# Varying an antibody Fv against ribosomal protein L29

The target was bacterial 50S ribosomal protein L29: MEFTEDDLREAKRQIDSILHKLRETVKTLESKEHAERYRSQVTLTRRRIKAFEIANRLIEEKRQAVPD

The starting Fv (chains numbered sequentially, with H: marking heavy, L: light and no prefix the target) was: VH: QVQLVESGGGVVRPGRSLRLSCAASGFTGRVLFENWVRQAPGKGLEWVAFINVKQGTTYYRDSVKGRFTISRDDSKNTLYLQMNSLRTEDTAVYYCARYEGSVDYGSDDDSAKPVWGLGTTVTVSS VL: DIVMTQSPLSLSVTPGEPASISCRSSQSLIWDDGYNILDWYLQKPGHSPQLLIYLASERDSGVPDRFSGSGSGTEYTLKISRVEAEDVGVYYCMQVNESSSTFGQGTKLEIK

Computed backbone of the complex, before any changes:
Amino acid sequence: MEFTEDDLREAKRQIDSILHKLRETVKTLESKEHAERYRSQVTLTRRRIKAFEIANRLIEEKRQAVPD
Amino acid sequence: QVQLVESGGGVVRPGRSLRLSCAASGFTGRVLFENWVRQAPGKGLEWVAFINVKQGTTYYRDSVKGRFTISRDDSKNTLYLQMNSLRTEDTAVYYCARYEGSVDYGSDDDSAKPVWGLGTTVTVSS
Amino acid sequence: DIVMTQSPLSLSVTPGEPASISCRSSQSLIWDDGYNILDWYLQKPGHSPQLLIYLASERDSGVPDRFSGSGSGTEYTLKISRVEAEDVGVYYCMQVNESSSTFGQGTKLEIK
Repeated sequence: MEFTEDDLREAKRQIDSILHKLRETVKTLESKEHAERYRSQVTLTRRRIKAFEIANRLIEEKRQAVPD
Repeated sequence: QVQLVESGGGVVRPGRSLRLSCAASGFTGRVLFENWVRQAPGKGLEWVAFINVKQGTTYYRDSVKGRFTISRDDSKNTLYLQMNSLRTEDTAVYYCARYEGSVDYGSDDDSAKPVWGLGTTVTVSS
Repeated sequence: DIVMTQSPLSLSVTPGEPASISCRSSQSLIWDDGYNILDWYLQKPGHSPQLLIYLASERDSGVPDRFSGSGSGTEYTLKISRVEAEDVGVYYCMQVNESSSTFGQGTKLEIK
């Protein structure tokens, strides 16, 4: 399946929005009173952040390969 | 590599005191929570004490309240358990366990999961 | 205090066969965000405990997918789809609340 520059730009924009929300969630959870109760949720959220960061890197690599 | 090393165990008579240490090395995050967990010979795991490092809040299992004190020296990155009025039922291997938070945004660090030490043995016998 | 009760306390399993361990809590472990705050640990002979499952069903990094966790509220299960020799040890469920942590009694898994 061939992706256009527009497709890749939109995908990255959507992932960046998700990453922002996930990063804010980690900050919120780590700042809570009794934050120990949320430590597993932080772990899960960080793994999701890493997955989306990998996806963004692959998208950028593909964007560099797309002809103008 | 991250490492937790417990020390200060030994053989003592009932009513005496011991101070356990847990030295941390190789960690790049900021410590959030630390625990002491013990295991009597041939028995299961038993939580002993907890500290929320940022808030300074501590919690203890009922059987050790008033006798044990968990504390930290941040400058030495070391967790302590002061054990007073020891009883034979306190005989166990004592582990420390540590949970870290994020220190560096954008890091690939997967250090958020708990890390356990190797244990130190406390024997209380008359 | 929340009481955590495991069954069975001992298992003998033929290699390649499944195993199932249950854990019951005296109170619901569902927190206000809907997550089940329940961990499973394995302590191999001569070693410190290692995390297998968190949030009742999420495998820790590097844990083989033959391990799975399920359950909600007060009843939880750890399953091993095909037991291997390296799986021997004692399995613990654990809860964390605002002021304490509690382990189950442990389930010893052996190869027969």

All effects on binding were estimated from computed structures, and none has been tested experimentally.

## Candidate 1: H:F33→H / L:Y54→R

This pair was predicted to diminish binding and was dropped. H:F33 had packed against A35, E36 and R39, while L:Y54 covered S40, T43 and L44 and hydrogen-bonded to R47. The variant could not be placed reliably, so lost aromatic packing is only a plausible cause.

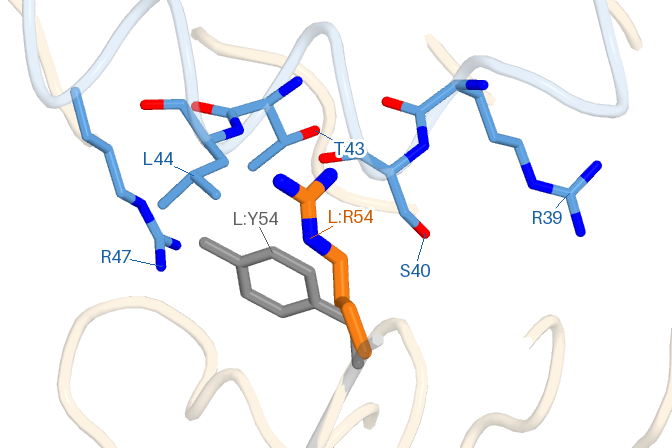
L:Y54→R overlaid on the parent pose, with the old side chain gray, the new one orange, and target R39, S40, T43, L44 and R47 blue. Each close-up shows one of several predicted models, with close polar atoms joined by dashes; the text goes by what most predictions agree on, which may be fewer bonds.

## Candidate 2: H:F50→V / L:L55→F

These substitutions were computed to be unfavorable, leaving the parent sequence unchanged. H:F50 had rested on E36, and L:L55 on S40, Q41 and L44. Shrinking one and enlarging the other may have spoiled the fit, though no dependable pose emerged.

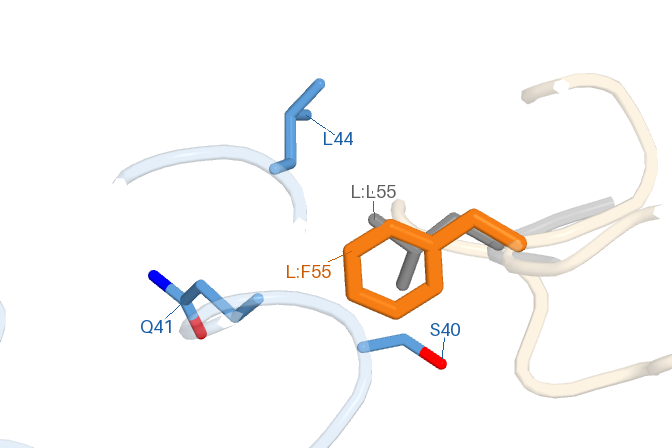
L:L55→F beside target S40, Q41 and L44.

## Candidate 3: H:P114→E / L:W31→M

Predicted to boost binding, this pair became the parent sequence. Methionine preserved tryptophan's packing against R37 and Y38. H:P114 had made no consistent contact, whereas glutamate grazed R39. Charge attraction may have helped, but neither substitution was tried alone.

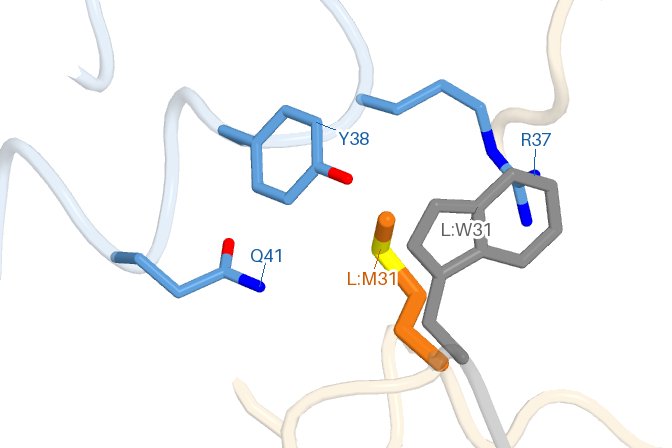
L:W31→M beside target R37, Y38 and Q41.

## Candidate 4: L:Y35→K / L:R59→Y

Predicted binding diminished, and both substitutions were discarded. L:Y35 had lain against Q41 and L44, which lysine only brushed, suggesting that the ring covered this surface better. Light position 59 kept its hydrogen bond to R47, made through its own backbone.

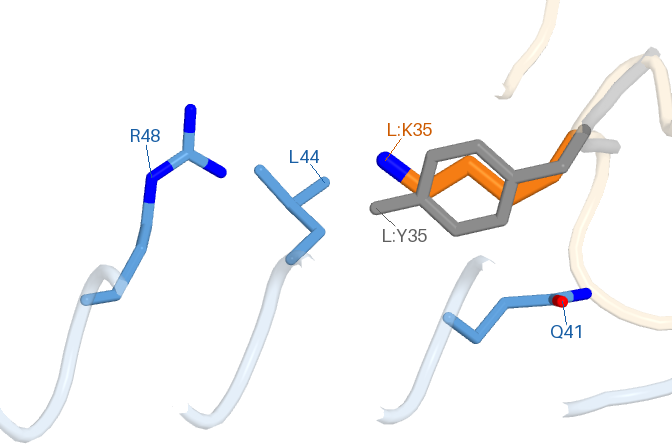
L:Y35→K beside target Q41, L44 and R48.

## Candidate 5: L:V96→Y

This substitution was computed to be about neutral and was not kept. Valine had scarcely reached E36, while tyrosine packed against R37 and R39 and hydrogen-bonded to S40. Losses elsewhere, including the salt bridge from L:D39 to R39, may have canceled those gains.

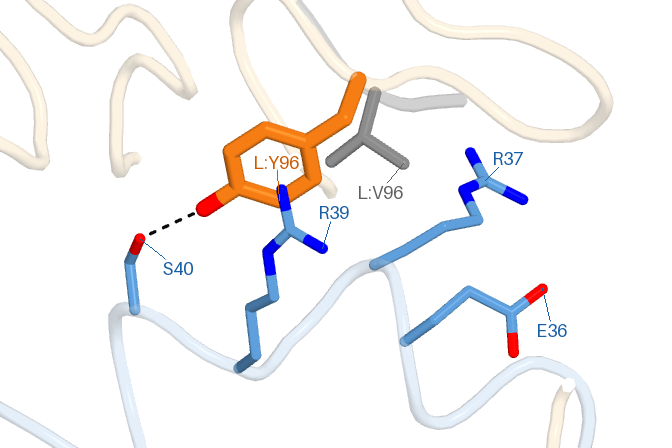
L:V96→Y among target E36, R37, R39 and S40.

## Candidate 6: H:F33→R / L:L55→T

Predicted binding hardly changed, so the parent sequence stayed. Arginine exchanged phenylalanine's broader packing for a salt bridge and contact with E36. Threonine hydrogen-bonded to S40 but gave up L44. The pose shifted, and new contacts between H:N52 and H34 perhaps helped offset the lost packing.

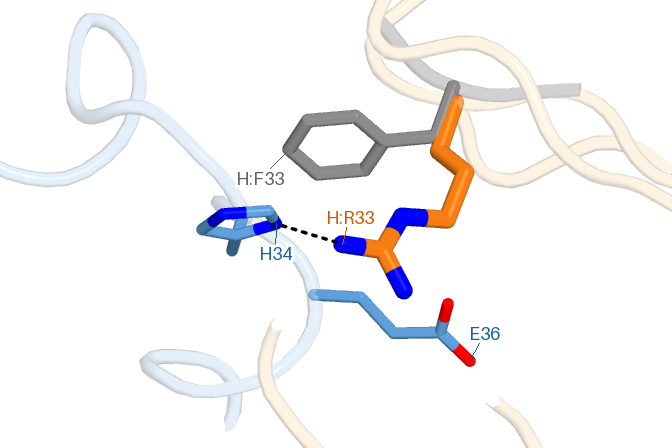
H:F33→R near target H34 and E36, with the parent overlaid on the new pose.

## Candidate 7: H:F33→L / L:L55→K

This combination was computed to be strongly unfavorable and was rejected. It removed the ring lying against A35, E36 and R39 and put a charge where leucine had met S40 and L44. Burying lysine can be costly, but without a trustworthy pose the cause remained uncertain.

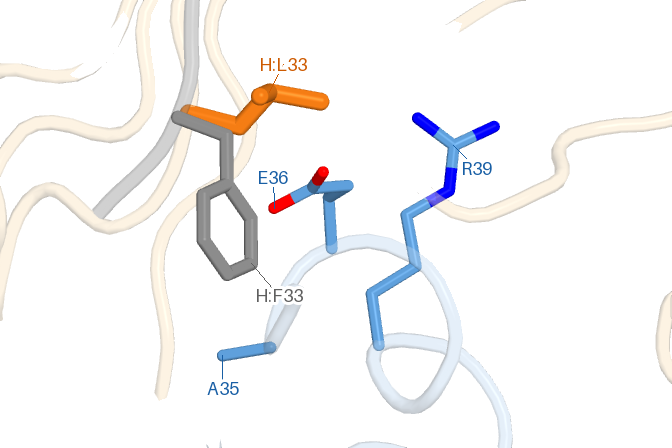
H:F33→L overlaid on the parent pose beside target A35, E36 and R39.

## Candidate 8: L:D32→R

The charge reversal was predicted to diminish binding and was dropped. Aspartate had lightly touched Y38, but arginine found no stable partner. Hydrogen bonds from H:Q55 to K32 and H:S102 to R46 also disappeared. Added positive charge here may have suited the arginine-rich site poorly.

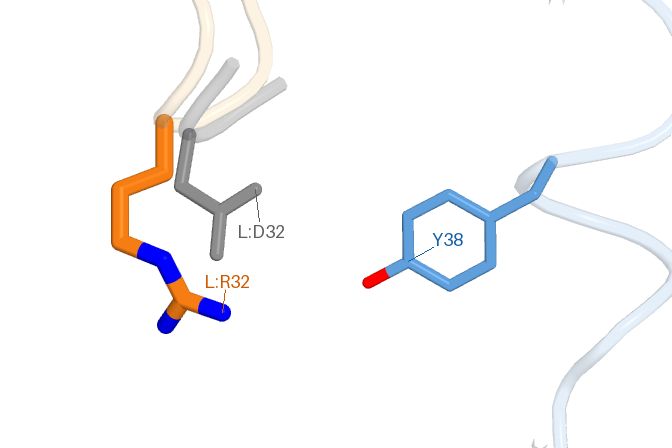
L:D32→R with target Y38.

## Candidate 9: H:G101→V / L:V96→S

Computed to be favorable, both substitutions entered the parent sequence. H:V101 packed against R46, where glycine had made no lasting contact, and L:S96 replaced a glancing touch on E36 with a hydrogen bond to R39. Elsewhere, H:Y105 met I49 and H:D110 formed a salt bridge with R47. Either substitution could have supplied the benefit.

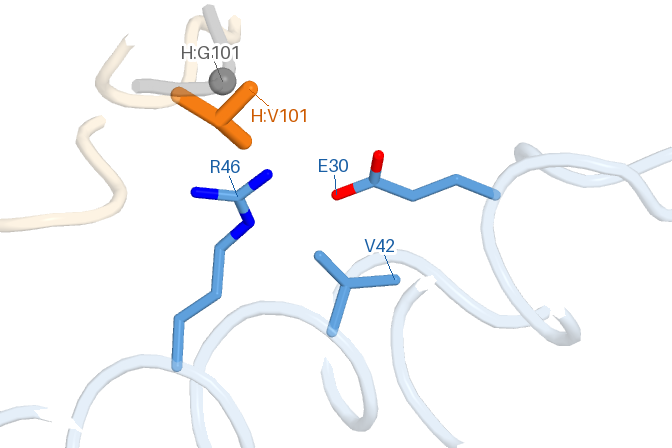
H:G101→V among target E30, V42 and R46.

## Candidate 10: L:I37→R

Modeled binding stayed about level, and the substitution was left out. Isoleucine had skimmed Q41, whereas arginine hydrogen-bonded to the backbone of target R37. Bonds from L:D32 to Y38 and L:S96 to R39 were lost, suggesting an even trade.

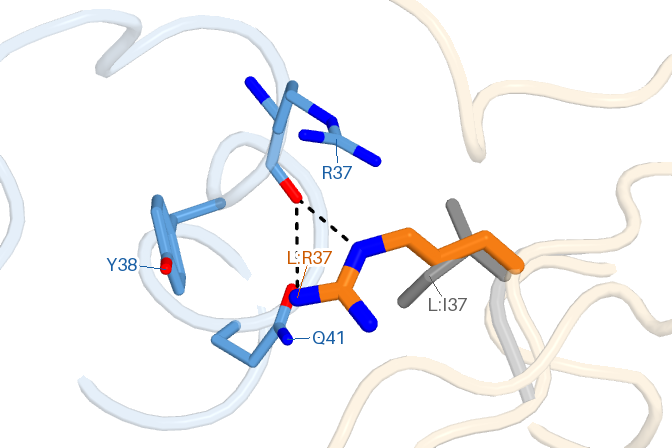
L:I37→R beside target R37, Y38 and Q41.

## Candidate 11: H:S107→W

Tryptophan was computed to make little difference and was not adopted. It packed against R57, whereas serine had only grazed K50. However, H:D109 came near the like-charged E53 and H:D110 lost its salt bridge to R47, possibly erasing any advantage.

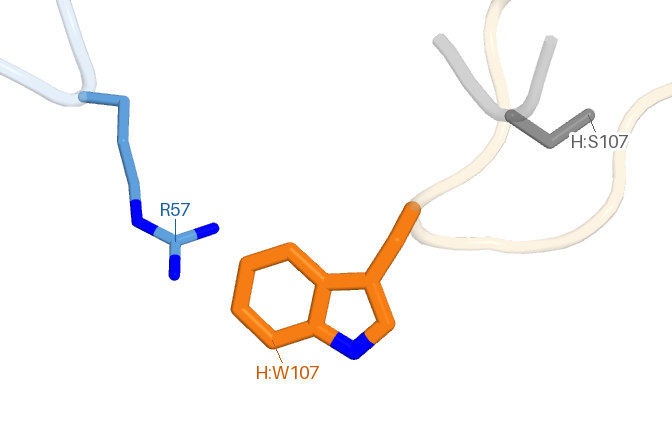
H:S107→W near target R57, with the parent overlaid on the new pose.

## Candidate 12: H:L32→Y / L:L55→H

The pair was predicted to diminish binding sharply and was discarded. H:L32 had contacted E30, and L:L55 had contacted S40 and L44. Rigid, more polar rings may have fit these spots poorly, though the variant's placement was too uncertain to tell.

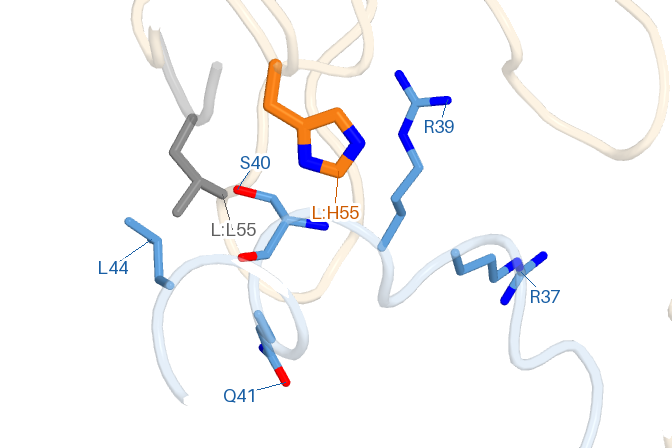
L:L55→H with target R37, R39, S40, Q41 and L44.

## Candidate 13: L:M31→N

This substitution was predicted to boost binding and was carried forward. Methionine's packing against R37 and Y38 gave way to a hydrogen bond with Q41. Meanwhile, L:D32 settled against Y38 and L:S99 bonded to R37. The small amide apparently added a polar partner while other residues engaged the vacated surface.

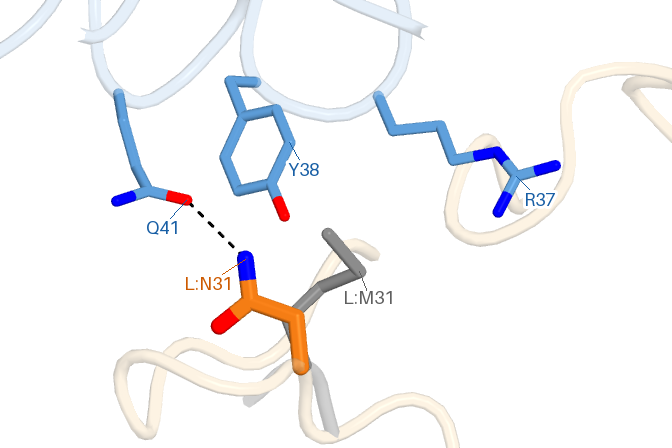
L:M31→N beside target R37, Y38 and Q41.

## Candidate 14: H:Q55→R

The computed effect was roughly neutral, so glutamine stayed. Arginine moved a hydrogen bond from the backbone of K32 to that of S31 and leaned on E33, while H:Y99 lost contact with V42. One set of interactions seemed about as useful as the other.

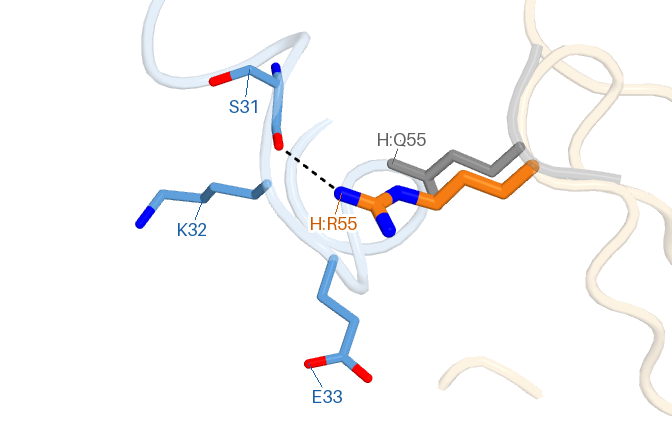
H:Q55→R beside target S31, K32 and E33.

## Candidate 15: H:A112→E / L:S99→Y

Together these were computed to be highly unfavorable, and neither was retained. Glutamate kept alanine's contact with T43 and replaced its backbone hydrogen bond to R47 with a salt bridge. Tyrosine met H34 but surrendered serine's hydrogen bonds to E36 and R37. That loss may have outweighed the new charge pair, though the effects were not separated.

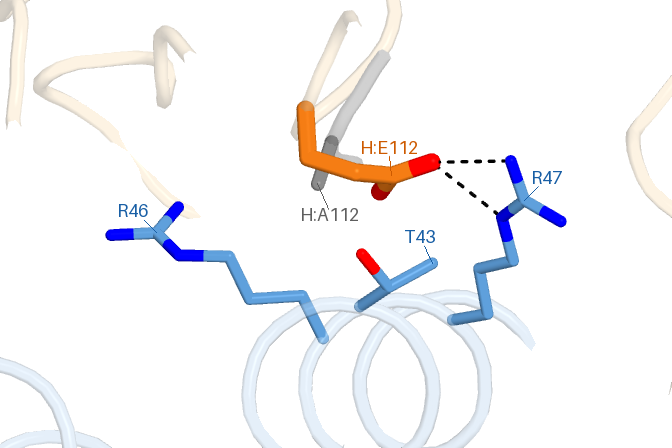
H:A112→E beside target T43, R46 and R47.

## Candidate 16: L:Y35→Q / L:L55→N

Predicted binding diminished greatly, and the parent sequence stood. Glutamine still packed against Q41, but asparagine reached only S40, losing leucine's contacts with Q41 and L44. L:S99 also lost its bond to R37. Reduced hydrophobic cover over L44 may have contributed.

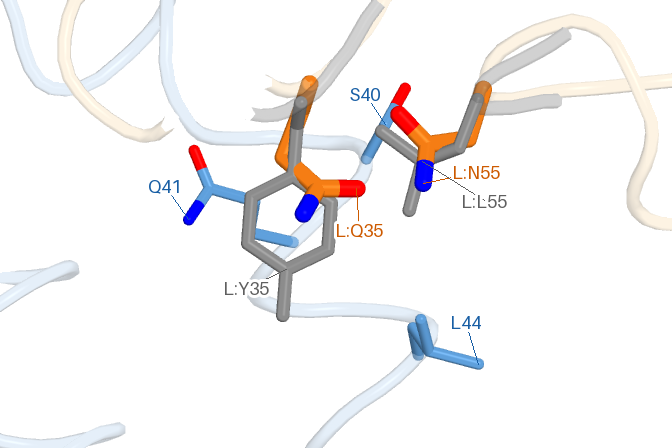
L:Y35→Q / L:L55→N beside target S40, Q41 and L44.

## The resulting design

The best design was candidate 13, combining H:G101→V / H:P114→E / L:W31→N / L:V96→S. It was predicted to bind far better than the start, with moderate confidence in its modeled interface.

Its sequence was: VH: QVQLVESGGGVVRPGRSLRLSCAASGFTGRVLFENWVRQAPGKGLEWVAFINVKQGTTYYRDSVKGRFTISRDDSKNTLYLQMNSLRTEDTAVYYCARYEVSVDYGSDDDSAKEVWGLGTTVTVSS VL: DIVMTQSPLSLSVTPGEPASISCRSSQSLINDDGYNILDWYLQKPGHSPQLLIYLASERDSGVPDRFSGSGSGTEYTLKISRVEAEDVGVYYCMQSNESSSTFGQGTKLEIK

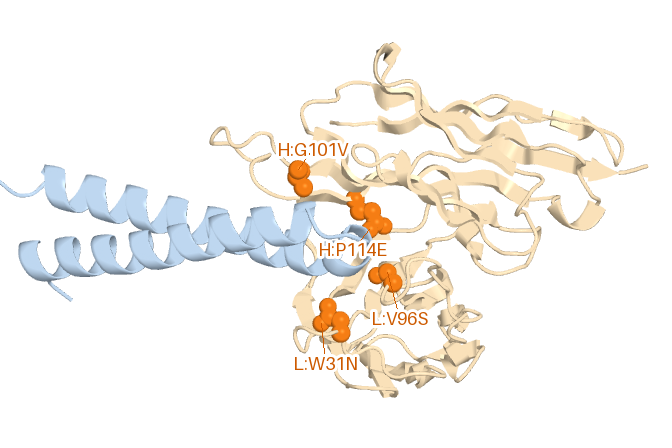
The final complex, with the target pale blue, the binder pale orange and side chains differing from the start as orange spheres.

## What this target wants from a binder

The predictions favored aromatic and aliphatic packing along the target's helical surface: H:F33 and H:F50 around E36, H:Y99 against R39 and V42, H:V101 against R46, and L:Y35, L:Y54 and L:L55 across S40 to L44.

Around that packing, they favored acidic partners for the target's arginines, with H:E114 and L:D39 at R39 and L:D60 at R47. Small polar side chains supplied hydrogen bonds: L:N31 to Q41, L:S96 to R39, and L:S99 to E36 and R37. Among the retained changes, only asparagine at light position 31 showed a predicted benefit in isolation.

The predictions argued against arginine at light position 32 and, less directly, against replacing L:Y35, L:Y54 or L:S99. Replacing L:L55, always alongside another substitution, was unfavorable except in the roughly neutral threonine variant. Larger side chains that gained a contact while disrupting others brought no predicted advantage.